Substitutions in a nanobody against a Photorhabdus CDI immunity protein

The target is a CDI immunity protein domain-containing protein from Photorhabdus.

Target sequence: MNKEQISWLMTTKDYLYQDHGRDLYDVIYATLSEDKMSYKLFLKMASEGHGFSPSEGFSYALDQDWDIPEEFNEVTFFLGEYESLSISPNHFVQLMQYITDAYIQAYPNDKASVELYMEQLRERYP

Starting nanobody, numbered sequentially along the chain: QVQLQESGGGLVQAGGSLRLSCVASGRISRKYVTVWFRQAPGKERKFVAAILSKRTNYAESVKGRFTISRDNAKNTVHLQMNSLKPEDTAVYYCHSYRSSLGEHYWGKGTQVTVSS

Predicted starting complex, target first:
């Protein structure tokens, strides 16, 4: 992945690392830097309640990954042999909004689609 | 108190199969992440596979050969190991956790030995 193509994401790192978003940043960074999918598709999957596994030992799970989605009450990360901290679904939405705002600055032509996905995500995890 | 017990290890010829089980004495629900690690003599412990409910993740060295699964009725996580290679020889450990509760449990390990 070209560093310029993901430089917009890198601007979010300090905020996310300081606001319990380290694991989320790392999953998204791994996803984009290894060309696993676009940010727009990542956000769409999240808005539909699906997590992702960008590499071995790196995963996160949303409600549709649970056997009983109605029991979903925490966003869980799998980060190899390192323990990670879960975050609340509401905090996950807040962090995803912050990241999406940076994405829109870099890709303004995608604004309508990612704002739709963010609205769907907010409705899923109020 | 939850305790984990691994079983199903043993000696097997290359190309063979084994099925490991990780049984919890207390309720370890579908909300827990369960991870298999392995450690060969003199080597670092390495990730093998993980499961949380429907989501699974595998080390590249085992992908396509190993399958992790959960039997919630029996409070058991399995690791089906096919097409075994001598390089798979190790002690296999299960680890279950739910980080929001600060709960972490380890098994004592089960030996897998694959002869050439």
């Amino acid at each position: 992945m070209n560093k310029e193509q993901i430089s917009w994401l890198m601007t979010t790192k300090d905020y996310l690392y300081q606001d319990h978003g380290r694991d989320l940043y790392d999953v998204i960074y791994a996803t984009l830097s290894e060309d696993k999918m676009s940010y727009k598709l990542f956000l769409k999957m999240a808005s539909e309640g699906h997590g992702f596994s960008p590499s071995e030992g790196f995963s996160y799970a949303l409600d549709q990954d649970w056997d009983i989605p109605e029991e979903f009450n925490e966003v869980t990360f799998f980060l190899g042999e390192y323990e990670s901290l879960s975050i609340s679904p509401n905090h996950f939405v807040q962090l995803m909004q912050y990241i999406t705002d940076a994405y829109i600055q870099a890709y303004p032509n995608d604004k309508a689609s990612v704002e739709l996905y963010m609205e769907q995500l907010r409705e899923r995890y109020p | 108190q939850v305790q984990l017990q691994e079983s199903g290890g043993g000696l097997v010829q290359a190309g063979g199969s084994l099925r490991l089980s990780c049984v919890a004495s207390g309720r370890i629900s579908r909300k827990y992440v369960t991870v298999w690690f392995r450690q060969a003599p003199g080597k670092e412990r390495k990730f093998v596979a993980a499961i949380l409910s429907k989501r699974t993740n595998y080390a590249e060295s085992v992908k396509g050969r190993f399958t992790i699964s959960r039997d919630n009725a029996k409070n058991t996580v399995h690791l089906q190991m096919n097409s075994l290679k001598p390089e798979d020889t190790a002690v296999y450990y299960c680890h279950s956790y739910r980080s929001s509760l600060g709960e972490h449990y380890w098994g004592k390990g089960t030996q897998v030995t694959v002869s050439s």

All structures and outcomes described here are computational predictions rather than measurements.

The combination N57→H, Y58→H and R98→S is evaluated against the starting nanobody, the initial reference, and the prediction for binding is strongly unfavorable. In CDR2, N57 hydrogen-bonds to target S59 and the backbone of target S55, G57 and F58, while Y58 only grazes target E56. In CDR3, R98 forms a salt bridge with target E74 that serine cannot make. The variant has no reliable placement on the target, and the cause is unresolved.

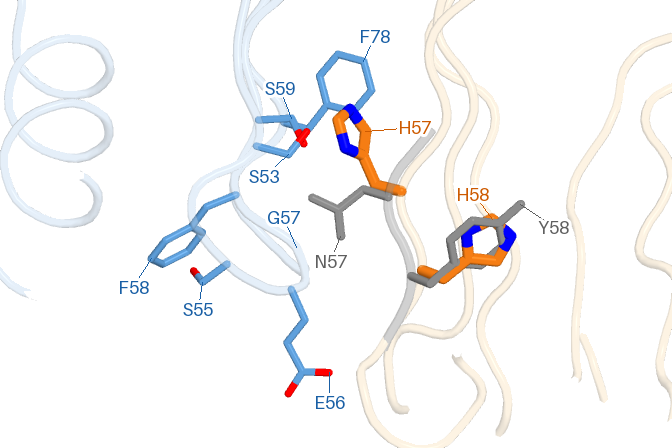
N57→H and Y58→H overlaid on the reference pose near target E56, G57 and S59, with old side chains gray, new ones orange and target residues blue. Here and below, any dashes link polar atoms that lie close in one sampled model; the text goes by what most predictions agree on, which may be fewer bonds.

In silico, K31→R, K54→D and R98→L together should sharply lower affinity. In the reference, K31 of CDR1 rests against target W66 and E71, and K54 of CDR2 pairs its backbone with that of target D65. No dependable complex emerges, but charge is a plausible cause: the variant puts a carboxylate beside target D65 and removes the positive partner of target E74.

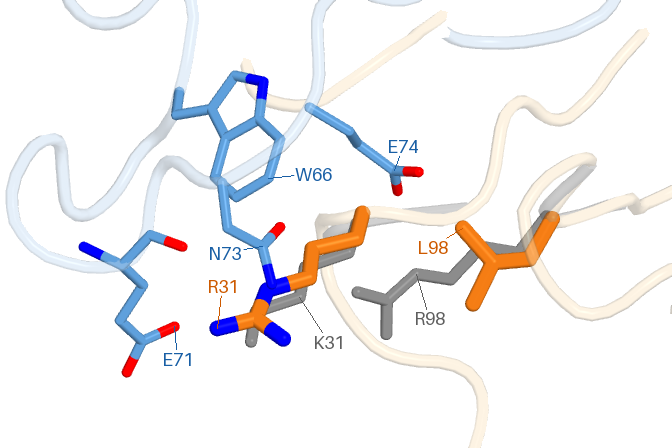
K31→R and R98→L overlaid on the reference pose near target W66, E71 and E74.

Engineered into the reference, N57→S, A59→N and H104→N are predicted to loosen binding greatly. A59 of CDR2 makes only marginal contact with target E56, whereas H104 of CDR3 lies against target E83 and hydrogen-bonds to it. With the polar side chain at 57 also changed and the new binding mode uncertain, this variant alone cannot identify the costly substitution.

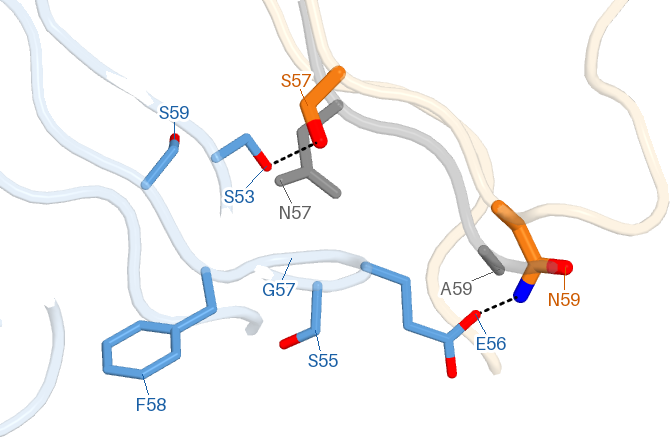
N57→S and A59→N beside target S55, E56, G57 and S59.

It would seem that N57→S alone leaves predicted affinity far lower. The model cannot settle on a bound arrangement. Serine is shorter than asparagine and probably cannot bridge target S59 and the neighboring loop backbone. This substitution could by itself account for the preceding loss.

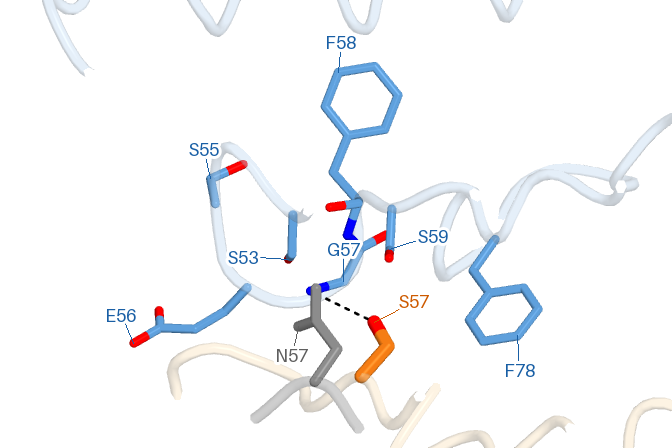
N57→S beside target S55, G57, F58 and S59.

For K31→M, L52→P and S99→N, predicted affinity is much worsened. L52 of CDR2 originally covers target strand residues T76 and F78, and S99 of CDR3 hydrogen-bonds to target S84 and S86. Proline may distort CDR2, and methionine removes a positive charge near target E71, but without a trustworthy structure these remain conjectures.

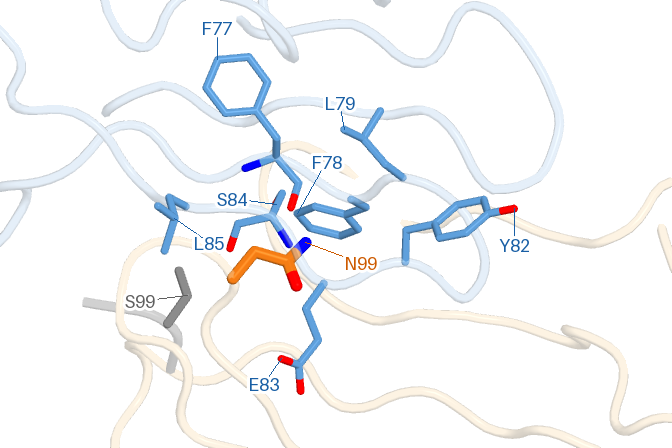
S99→N overlaid on the reference pose near target F77, E83, S84 and L85.

The variant with S53→T, R98→A and H104→Q looks, in the model, like a far worse binder than the reference. Binder S53, in CDR2, sits against target W66 and hydrogen-bonds to the backbone of target D67. The variant adds a branch there, removes the charge facing target E74 and alters the partner of target E83. Its geometry is too uncertain to separate these effects.

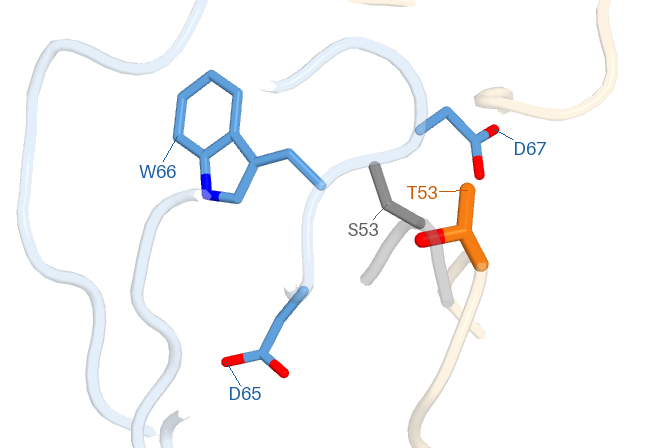
Binder S53→T beside target D65, W66 and D67.

L52→F is evaluated alone, and its predicted effect on binding is neutral. The ring keeps the contacts of leucine with target T76 and F78 and also reaches target A61 and W66, while binder N57 loses its packing against target G57. The wider coverage brings no clear advantage here, and the starting nanobody remains the reference.

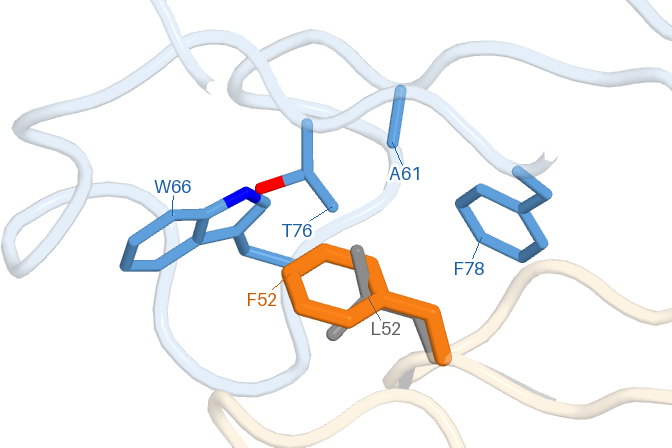
L52→F among target A61, W66, T76 and F78.

By computation, binder S53→N should reduce affinity substantially. The small serine hydroxyl reaches the backbone of target D67 next to target W66, and a longer polar amide may lose that fit without offering much nonpolar surface in return. No reliable complex is available to check this reading.

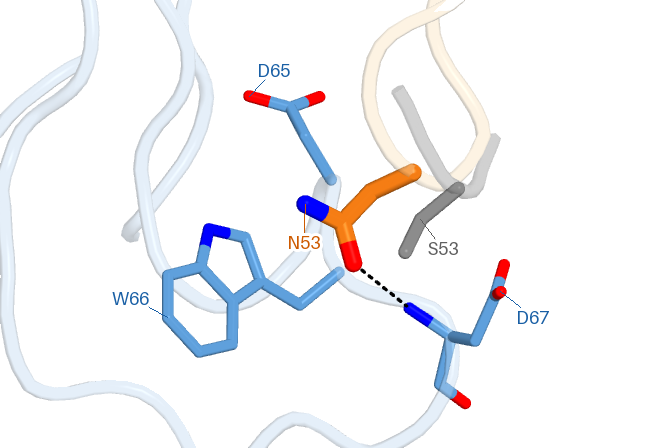
Binder S53→N beside target D65, W66 and D67.

Introduced into the reference, S99→H greatly weakens modelled binding. Serine hydrogen-bonds to the backbone of target S84 and to both backbone and side chain of target S86. An imidazole may be too bulky for so close an approach, although the contacts of the variant cannot be established.

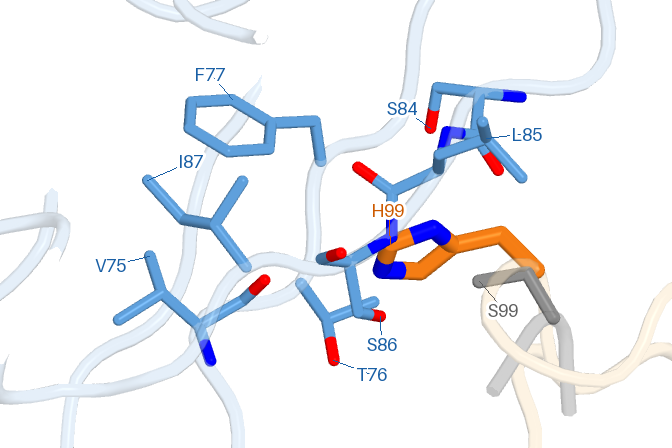
S99→H overlaid on the reference pose near target F77, S84 and S86.

Together, I51→Q, L52→F and S53→F in CDR2 appear to leave predicted affinity higher. Position 51 only skims target F78 before and after. Binder F52 again spans target A61, W66, T76 and F78, and F53 gives up the serine hydrogen bond to lie against target W66 and D67. Binder K54 gains contact with target D67, while R30 loses target I68. Because L52→F alone is neutral, the adjacent rings may act together on this partly aromatic surface, though neither F53 nor Q51 is isolated. This variant becomes the reference.

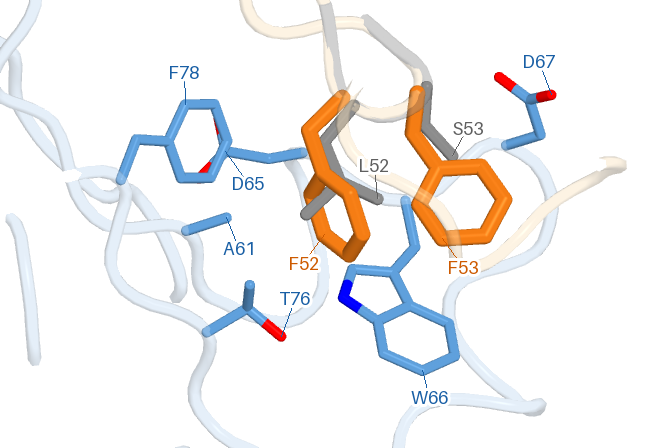
Binder L52→F and S53→F among target A61, W66, D67, T76 and F78.

With N57→H added, predicted affinity is improved. Histidine keeps the hydrogen bond to target S59, trades those to the backbone of target S55, G57 and F58 for bonds to target E56, and rests against target S59 and F78. Framework F47 gains contact with target G80 and a backbone hydrogen bond to target E81, and binder R30 regains target I68, while binder E60 loses its bond to target E56. A polar ring seems suited to this boundary between polar and aromatic surface. The earlier loss involving N57→H may therefore reflect its companion substitutions or the different CDR2. H57 is carried forward in the new reference.

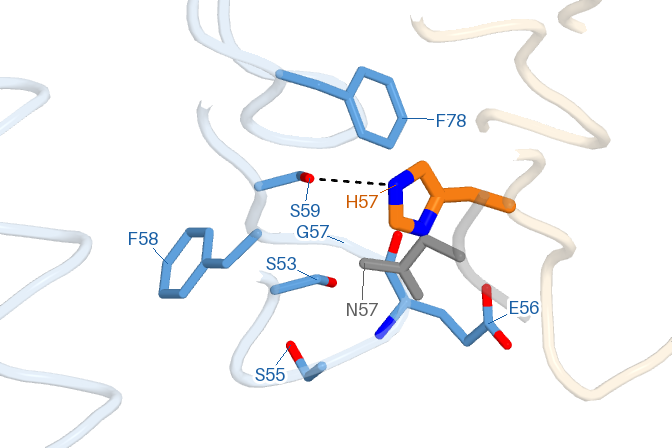
N57→H beside target E56, S59 and F78.

S100→G in CDR3 is assessed for its effect on binding, and the computed verdict is strongly unfavorable. In this reference, S100 only brushes target E74 and S86. Glycine gains a backbone hydrogen bond to target E74, but the R98 salt bridge to that residue disappears, and H57 loses part of its hold on target E56. Added loop flexibility may unsettle contacts beyond the substituted site.

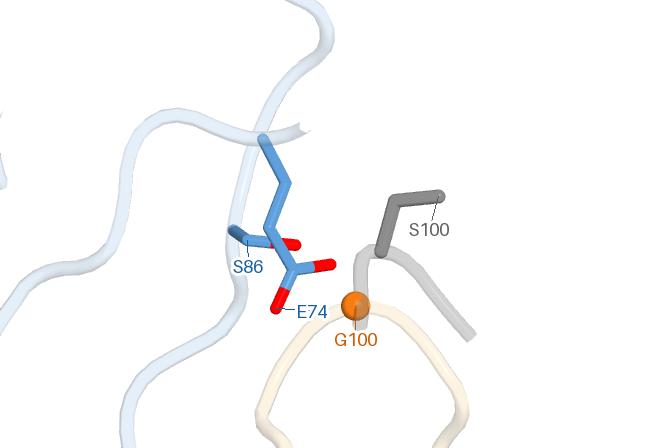
S100→G beside target E74 and S86.

In silico, K54→H, H57→N and H104→N should lower affinity by a wide margin. K54 now runs along target D65, W66 and D67 and hydrogen-bonds to the backbone of target Q64 and D65, while H104 hardly reaches target E83. The variant cannot be placed with confidence. Removing a positive charge beside acidic residues and undoing the gain at 57 may both contribute.

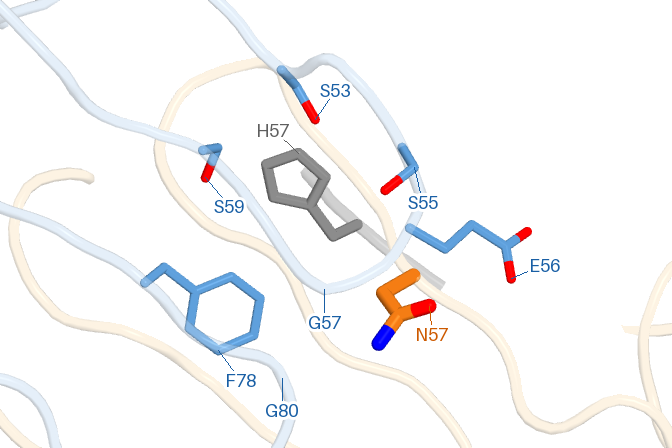
H57→N beside target E56, S59 and F78.

Built into the reference, F52→V, F53→Y and S100→Y are expected to loosen binding severely. Binder F52 now covers target S59, Y60, A61, T76, F77 and F78, of which valine retains only F78. Y53 keeps the contacts of F53 with target A61, W66 and T76, and Y100 reaches target E83, S84 and L85. Binder H57 shifts hydrogen bonding from target E56 to G57, and R55 loses its bond to target S59. Lost packing at 52 is a likely contributor, but it is not tested separately.

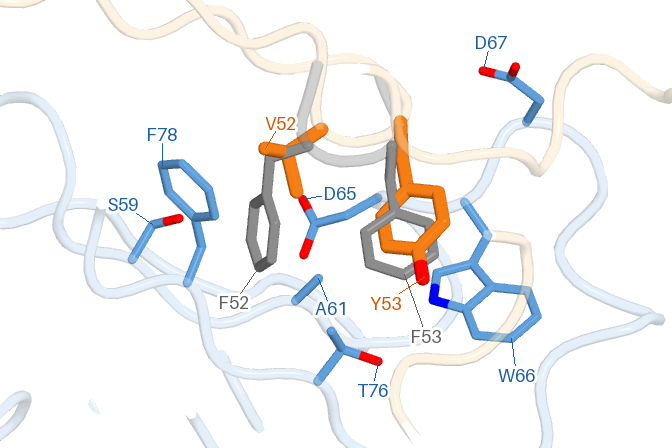
Binder F52→V and F53→Y among target A61, W66, T76 and F78.

It would seem that V33→S, F53→Y and S100→D leave computed affinity much lower. The nanobody adopts a different pose. Position 33 of CDR1, previously at the edge of target T76, now grazes target Q105. Y53 leaves the patch around target W66 for faint contact with target K111, and D100 has no steady partner. Repulsion between aspartate and target E74 could disfavor the original pose, though the other substitutions may matter too.

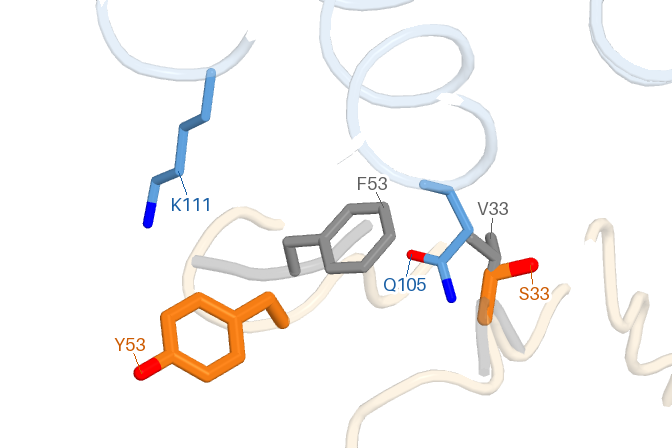
V33→S and F53→Y near target Q105 and K111, with the reference binder overlaid on the pose of the variant.

For R55→K in CDR2, predicted affinity is worsened. Arginine forms a salt bridge with target D65 and hydrogen-bonds to target S59 and the backbone of target Y60. Lysine makes only glancing contacts in this region, and H57 loses some of its interactions with target E56 and S59, although S100 settles against target E74. Since charge is conserved, the site appears to need the reach and hydrogen-bonding geometry of the guanidinium group.

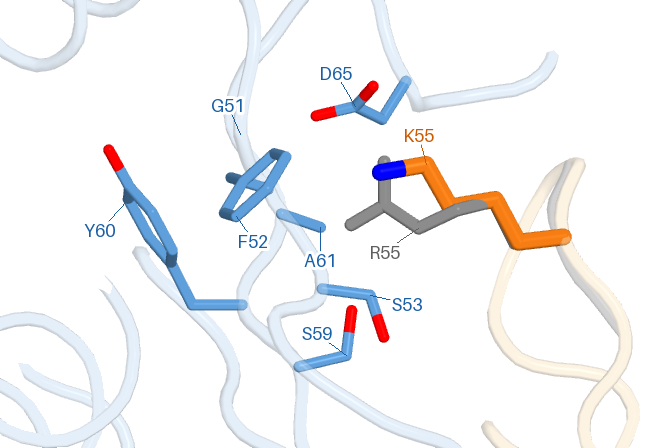
R55→K beside target S59, Y60 and D65.

The F52→Y variant of the nanobody is modelled as a much poorer binder than the reference. Tyrosine keeps most of the ring contacts and adds hydrogen bonds to target A61 and T76, and R55 gains contacts with target G51 and F52. However, binder V35 loses target F78, F47 loses target G80, and H57 exchanges the backbone of target E56 for that of G57. These changes do not clearly explain so large a loss, though accommodating the hydroxyl may disturb a close nonpolar fit.

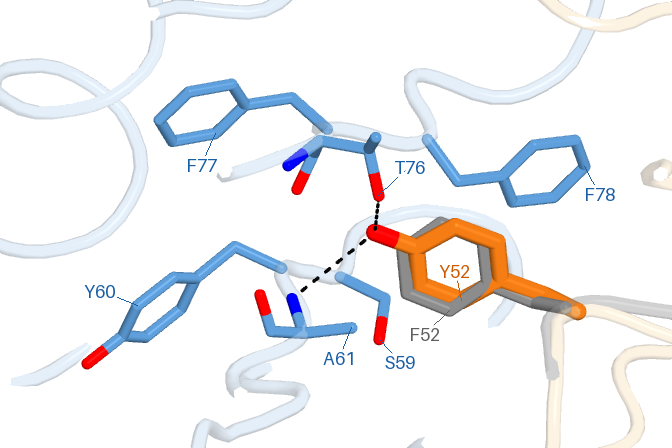
Binder F52→Y among target Y60, A61, T76 and F78.

The binder reversions F52→L, F53→S and H57→N are evaluated together, and the prediction for binding is strongly unfavorable. L52 reaches only target T76 and F78, binder S53 only target W66, and N57 resumes its original hydrogen bonds. R55 gains contacts with target G51 and F52, but F47 loses target G80 and E81. Only Q51 still differs from the start, so it evidently cannot sustain the improvement alone.

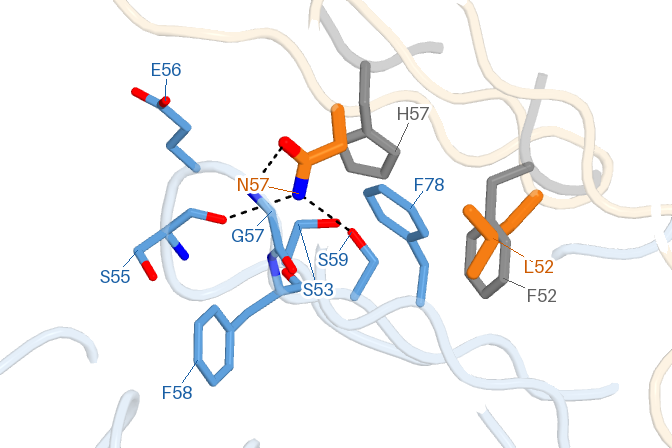
Binder H57→N and F52→L near target E56, G57, S59 and F78.

The best design overall carries I51→Q, L52→F, S53→F and N57→H. It has a confidently modelled interface and is predicted to bind far better than the starting nanobody.

Final sequence: QVQLQESGGGLVQAGGSLRLSCVASGRISRKYVTVWFRQAPGKERKFVAAQFFKRTHYAESVKGRFTISRDNAKNTVHLQMNSLKPEDTAVYYCHSYRSSLGEHYWGKGTQVTVSS

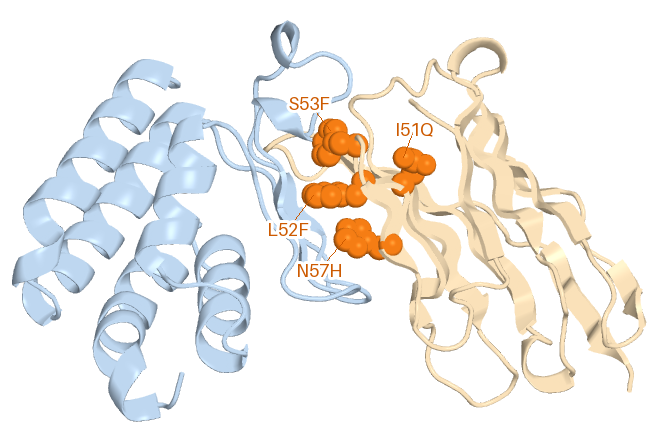
The whole final complex, with the target pale blue, the binder pale orange and the side chains that differ from the start as orange spheres.

The predictions favor a binder whose CDR2 covers the target surface formed by A61, W66, T76 and F78 with nonpolar rings. Phenylalanines at binder positions 52 and 53 do this, with a benefit seen only when they come together and alongside Q51. In that setting, position 57 favors histidine, which combines hydrogen bonds to target E56 and S59 with contact to target F78. Binder V35, F47 and A50 complete the packing around target F78.

Around this center, the predictions favor basic side chains facing the acidic residues of the target. The clearest case is binder R55 at target D65, where lysine is an inadequate replacement. Binder R30, K63, R70 and R98 pair with target E71, E56, D67 and E74, respectively, and K54 lies along target D65 to D67, though none of these is tested alone.

The single substitutions to avoid, in the backgrounds tried, are tyrosine at 52, asparagine at 53, lysine at 55, serine at 57, histidine at 99 and glycine at 100. Every combination replacing K54 or R98 is also strongly disfavored. A new hydrogen bond does not ensure better predicted binding, and at positions 52 and 100 such gains come with lost contacts elsewhere in the interface.